The target is a DUF971 domain-containing protein from Myxococcia.

Target sequence: MSDKQATEVRLDRDNGRVLITWDDESRLQYYLDDLRNQCPCASCQGHSPGEVEPPQVKGALLMNIAEVGNYALKFTWSDGHDTGIYTWSYLAKIGQPVIA

Starting minibinder: DLNITVERLSKTRFMVYMEIDGIEYFIFFPNISKREFMRMLDYLLGKGYSPEEFRRELLRRARRLAQ

A model of the two together, with the target as the first chain:
Amino acid sequence: MSDKQATEVRLDRDNGRVLITWDDESRLQYYLDDLRNQCPCASCQGHSPGEVEPPQVKGALLMNIAEVGNYALKFTWSDGHDTGIYTWSYLAKIGQPVIA
Amino acid sequence: DLNITVERLSKTRFMVYMEIDGIEYFIFFPNISKREFMRMLDYLLGKGYSPEEFRRELLRRARRLAQ
């Protein structure tokens, strides 16, 4: 219906995850390796059927989080990768529920 | 000790960054002017909150602005 917006983004480096609290108060979590490996940019998604996919990243470390306009986040990773624009809708799609 | 970083995202949107016990928090404040944001921030900084209390108050006000 309406686009979700994040109210709080929490980076928990010790547990290797990001937690997002949305404006409807729901919460989703994202393990850093999963987040990096689900990067939506063209390079990470491959360019055609049959191409060898890039290796899966392990031990991903997040260097920076920045908002793009009012519709997305850009993550800067320790390997220098920063071309993925994760829309709020995409983040809401790929996030996992937080179990208290 | 309370250490915060403020970033202005647009004329009416701000982000507050803080770290508590190794966890980093990015709290987003929509629909607020610079003057109103700074007034809110000065008020909260003067209350003597612990870091967790300060974060909870920031989040409460951010949620109100998002409604």

All structures and changes in binding described here are computed, and none has been checked by experiment.

The first mutant is R13Y/R63H. Binder R13 forms a salt bridge with target E67 and rests against N70, while binder R63 only grazes target T7 and E25. Predicted binding is about unchanged, so the starting design remains the incumbent. Y13 hydrogen-bonds to E67 and lies against both E67 and N70, and H63 settles against T7 and E25. Binder L9, P30 and Q67 also pick up contacts. These gains may offset the lost salt bridge.

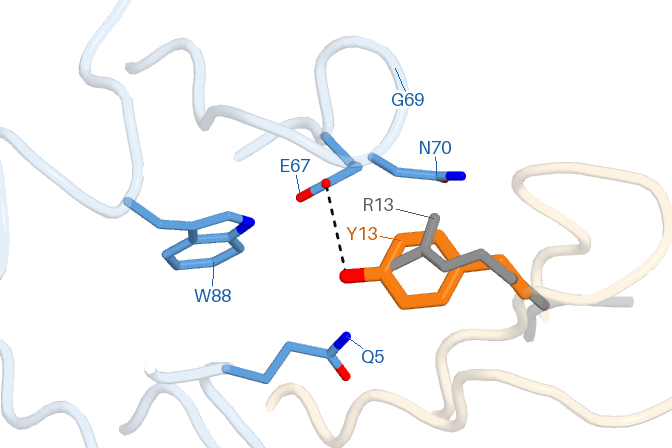
R13Y near target Q5, E67, G69, N70 and W88, with the old side chain gray, the new one orange and target residues blue. Throughout, dashed lines are the polar contacts of just the one model drawn; the discussion ignores those that don't recur across predictions.

Next is T5I, in the binder's first strand, where the threonine has no lasting contact with the target. The mutant is neither a better nor a poorer predicted binder. Isoleucine does not reach the target either, and both side chains are β-branched and suit a strand.

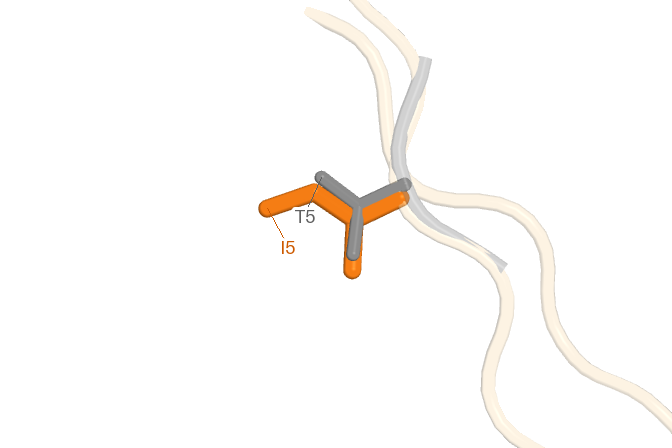
T5I, with no target residue near enough to draw.

R8Q removes a positive charge from the same strand, at another position away from the interface. The prediction hardly moves. Q8 also stays clear of the target, so this charge seems to matter little.

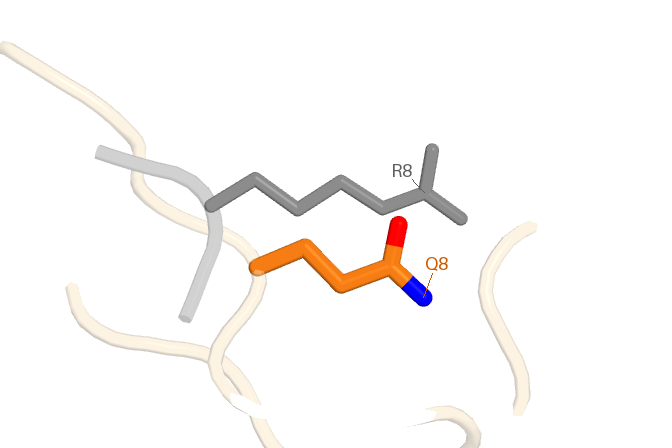
R8Q, with no target residue in range.

Y25P/R63K pairs a substitution in the binder's third strand with one in its second helix. Y25 lies against target E8 and R10, and R63 brushes T7 and E25. This is a far poorer predicted binder, with no reliable bound arrangement. Proline is the likelier culprit, since it lacks a backbone NH and could distort the strand that pairs with the target, but this mutant alone cannot separate the substitutions.

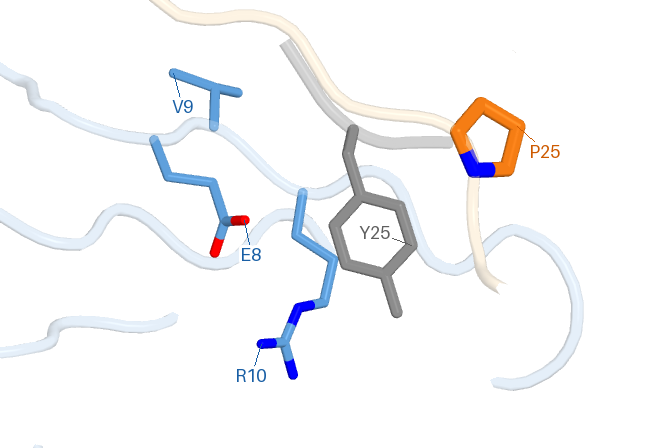
Y25P overlaid on the incumbent's pose, beside target E8, V9 and R10.

F26Q replaces a binder phenylalanine that hydrogen-bonds backbone to backbone with target V9 and sets its ring against V9 and I65. The result is a much poorer predicted binder that cannot be placed on the target with confidence. Glutamine could make the same backbone bond, so the loss probably comes from putting a polar amide on a hydrophobic patch.

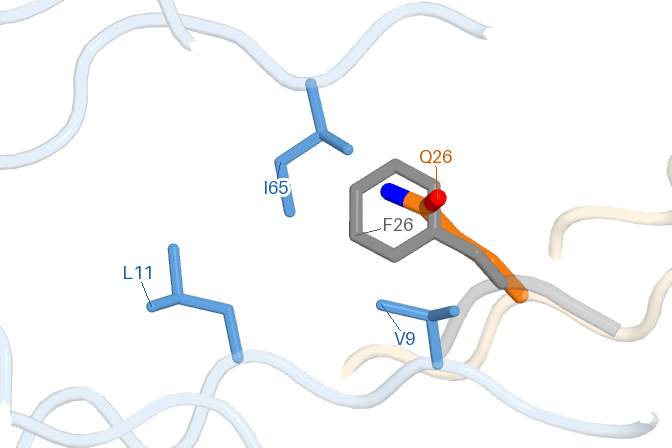
F26Q beside target V9, L11 and I65.

F28V sits further along that strand. Binder F28 pairs its backbone with target T7, and its side chain meets V9 and E67. The mutant is a far poorer predicted binder, again without a dependable docked structure. Valine is hydrophobic and favors strands, which suggests that what is missing is the ring's size and reach.

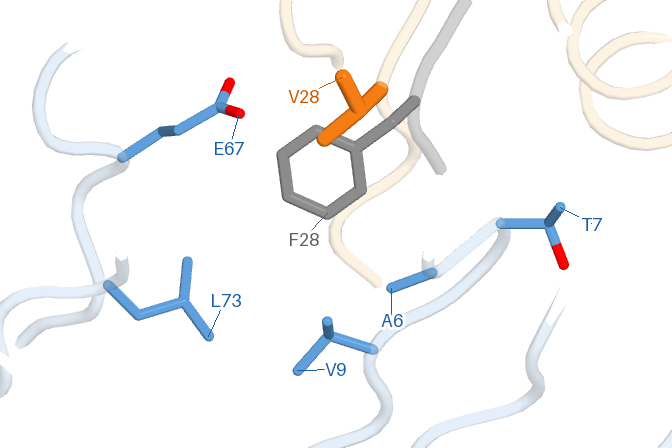
F28V among target A6, T7, V9, E67 and L73.

F29I changes the neighboring binder residue, which has no persistent target contact. It gives a better predicted binder and becomes the incumbent. I29 makes no lasting contact either, so the interface does not explain the gain. Isoleucine might help the binder's own strand hold its shape.

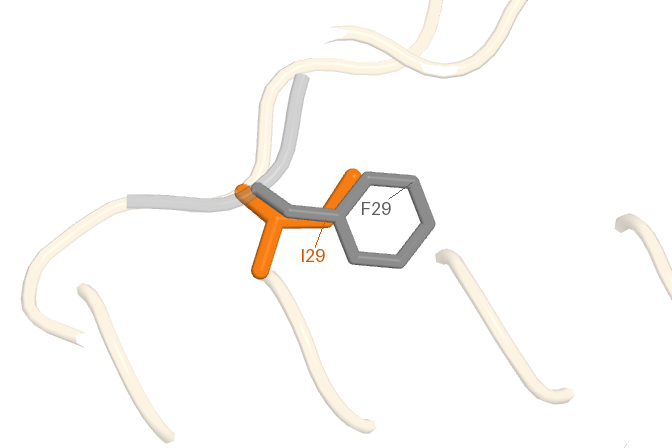
F29I, with no target residue close enough to show.

R13P/L59A is made on that F29I background. Binder R13 has its salt bridge to target E67 and a hydrogen bond to N70, and L59, in the second helix, leans on target T7 and E8. Together the substitutions make a poorer predicted binder, and F29I stays the incumbent. P13 still touches E67 and N70 but loses the polar bonds, while A59 only skims E8. Binder A62 and A66 gain contacts with target T7 and Q5, apparently too little to compensate. Either substitution could be responsible.

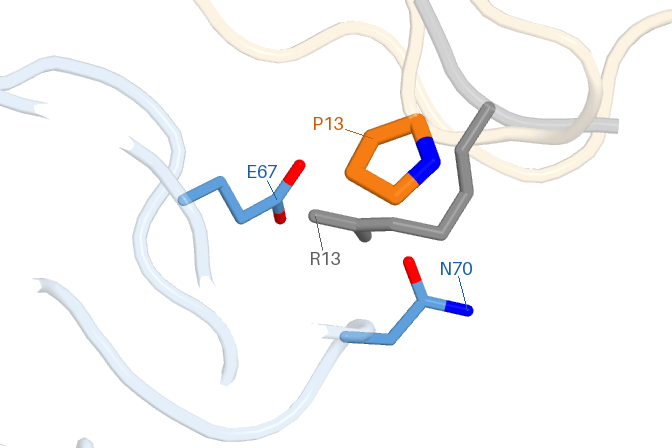
R13P beside target E67 and N70.

R63K now appears alone, at a point where the binder's arginine rests against target E25. Predicted binding stays level, and the substitution is not kept. K63 retains the positive charge and touches T7 and E25. This tolerance points further toward proline as the problem in Y25P/R63K.

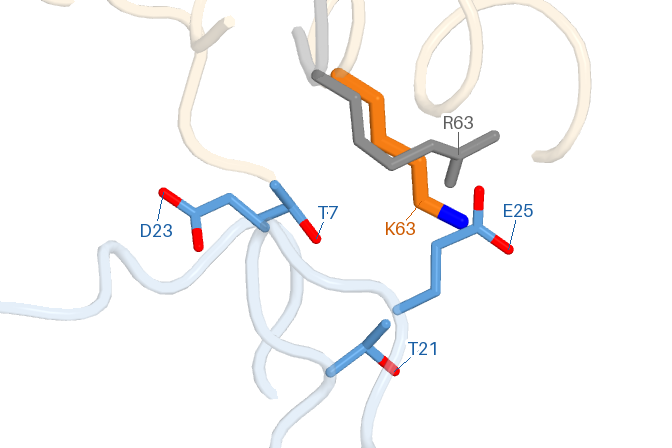
R63K near target T7, T21, D23 and E25.

I23H/Y25F alters the binder's third strand, where I23 contacts target R10 and Y25 contacts E8 and R10. The mutant is an equivalent predicted binder, leaving the incumbent in place. H23 hydrogen-bonds to R10 and also meets D12, while F25 keeps the tyrosine's contacts. The hydroxyl at position 25 looks dispensable, at least alongside H23.

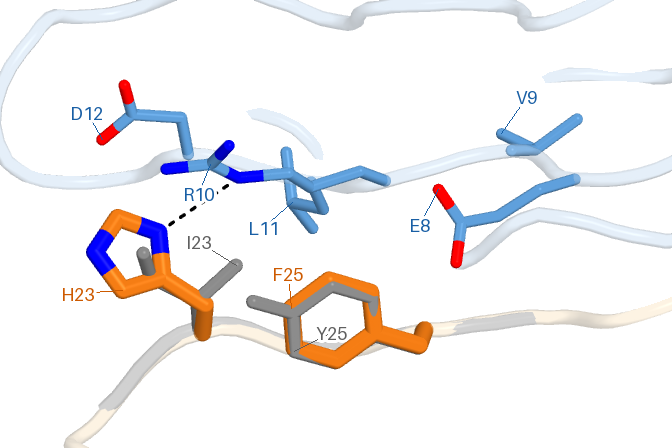
I23H/Y25F beside target E8, V9, R10, L11 and D12.

R55S/A66M changes the binder's second helix. R55 forms a salt bridge with target E8, and A66 is just within reach of D23. There is no clear change in predicted binding, and neither substitution is carried forward. S55 loses touch with the target, whereas the longer M66 lies against T7 and D23. Either the salt bridge is worth little or methionine makes up for it.

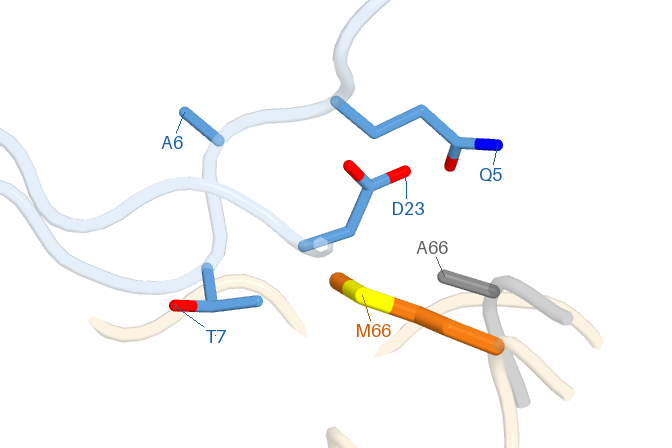
A66M near target Q5, A6, T7 and D23.

In E24K/Y25N, the binder's E24 has a backbone hydrogen bond to target L11, rests against that residue and forms a salt bridge with the target's R13. Binder Y25 covers target E8 and R10. The pair yields a far poorer predicted binder. K24 keeps the L11 contacts but loses the salt bridge and brings a positive charge near the target's arginine. N25 hydrogen-bonds to R10 but gives up the ring's packing. Both changes plausibly hurt, in unknown proportions.

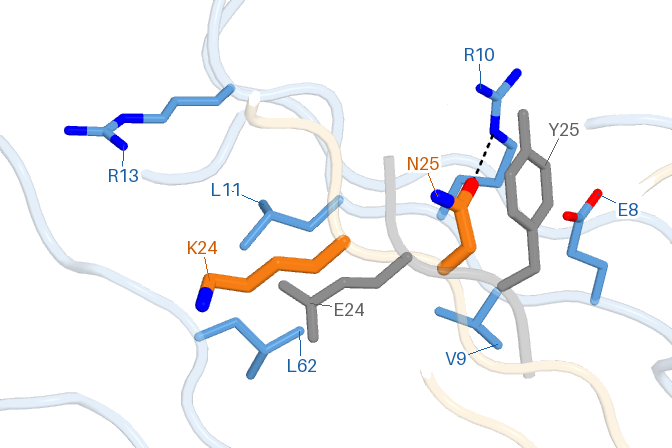
E24K/Y25N near target E8, V9, R10, L11, R13 and L62.

R13S/F28A shortens the binder arginine that bonds to target E67 and N70, along with the phenylalanine that pairs with T7 and here contacts V9, E67 and W88. What comes out is a much poorer predicted binder, with no trustworthy placement on the target. Given F28V, losing the ring could be enough to explain this, though S13 may contribute.

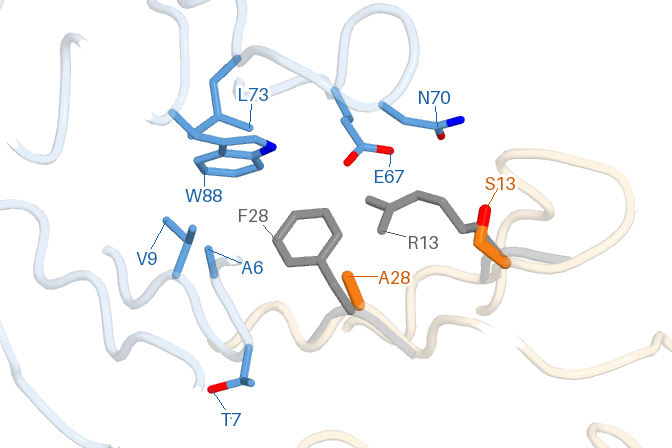
R13S/F28A overlaid on the incumbent's pose, near target A6, T7, V9, E67, N70, L73 and W88.

D1S/S10A changes the binder's N-terminus and first strand, where neither residue holds a contact with the target. This mutant is a better predicted binder and takes over as the incumbent, retaining F29I. S1 stays off the target and A10 just grazes N70. So faint a contact does not account for the gain, and neither substitution can be credited alone.

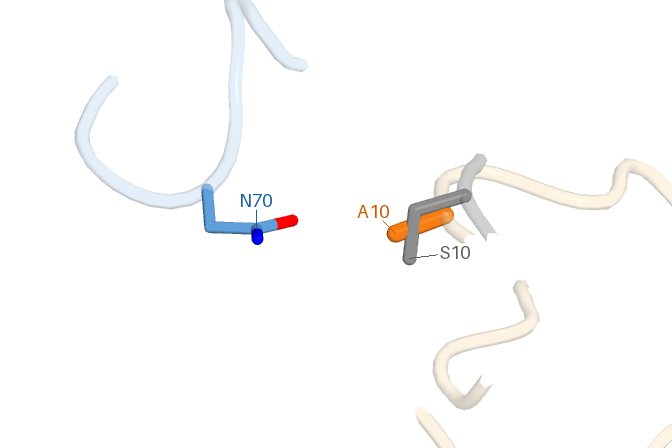
S10A beside target N70.

F28A by itself removes the binder ring that sits against target V9, E67 and W88. It is a far poorer predicted binder, and the complex again cannot be modelled confidently. Losing the ring is thus sufficient even with binder R13 intact. Like valine, alanine probably leaves this site underfilled.

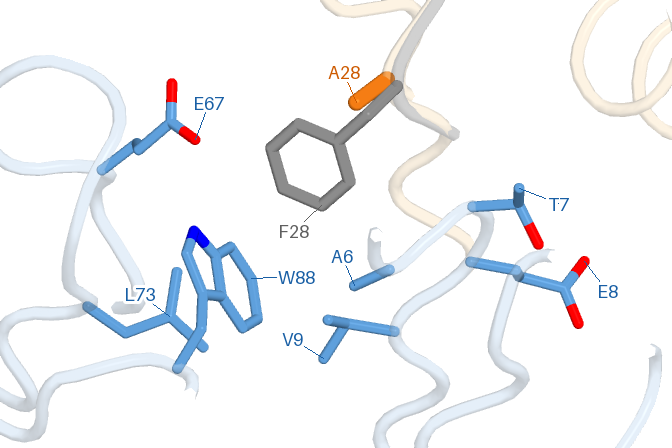
F28A overlaid on the incumbent's pose, near target A6, T7, E8, V9, E67, L73 and W88.

P30T replaces a proline in the binder's third strand that lightly touches target Q5. A better predicted binder results, and it becomes the incumbent. T30 touches Q5 just as lightly, so the contacts offer no explanation. Threonine restores a backbone NH and favors strands, which may steady the segment that pairs with the target.

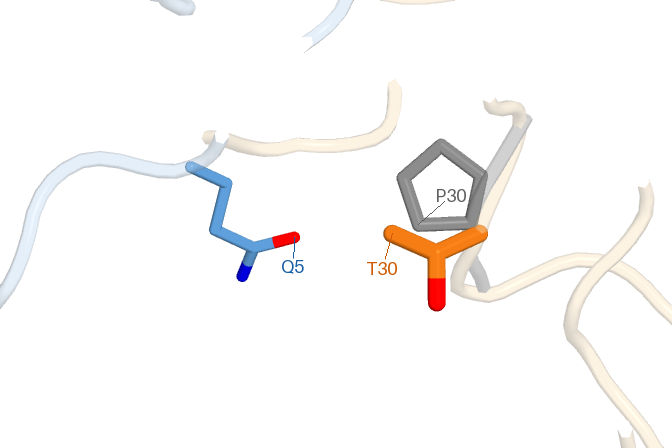
P30T beside target Q5.

R8Q returns on this background, where the binder's arginine still sits away from the target. Predicted binding is again essentially the same, and the incumbent stands. Q8 forms no stable contact, in agreement with the earlier R8Q mutant.

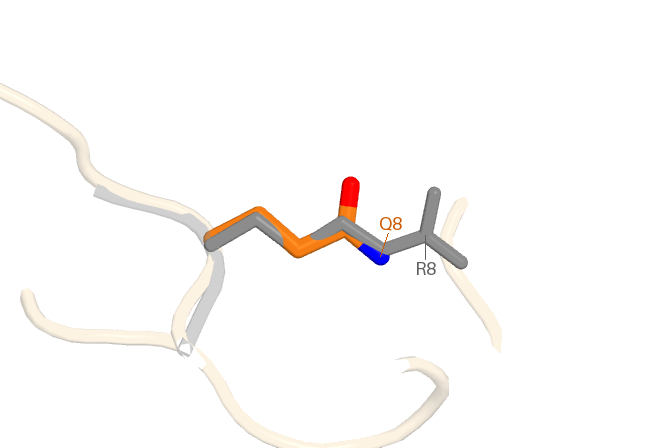
R8Q on the newer background, with no target residue near enough to draw.

The best design overall is D1S/S10A/F29I/P30T, a far better predicted binder than the starting design, with a confidently modelled interface.

Final sequence: SLNITVERLAKTRFMVYMEIDGIEYFIFITNISKREFMRMLDYLLGKGYSPEEFRRELLRRARRLAQ

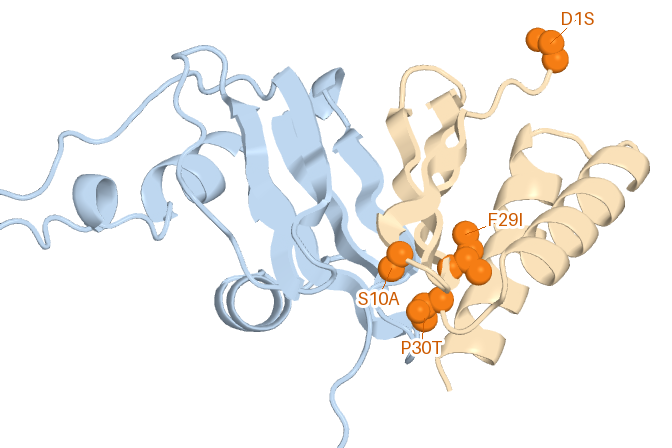
The final complex, with the target pale blue, the binder pale orange and side chains that differ from the start as orange spheres.

The predictions favor a binder that lays a strand alongside the target's, with binder positions 24, 26 and 28 making backbone hydrogen bonds to target L11, V9 and T7. The clearest side-chain preferences are a hydrophobic F26 against target V9 and I65, and a bulky F28 against V9, E67 and W88. Paired substitutions also suggest keeping an acidic residue at 24, facing the target's R13, and an aromatic ring at 25, over target E8 and R10.

Around this core, the predictions support a residue at binder position 13 that can bond to target E67, either arginine or apparently tyrosine, and tentatively leucine at 59. Binder positions 5, 8, 23, 55, 63 and 66 tolerate the substitutions tried, some only tested in pairs. The modelled gains come from positions with little or no target contact, including strand-friendly residues at 29 and 30. Avoid a polar residue at 26 or a smaller one at 28, and be wary of proline in the pairing strand or a positive charge at 24.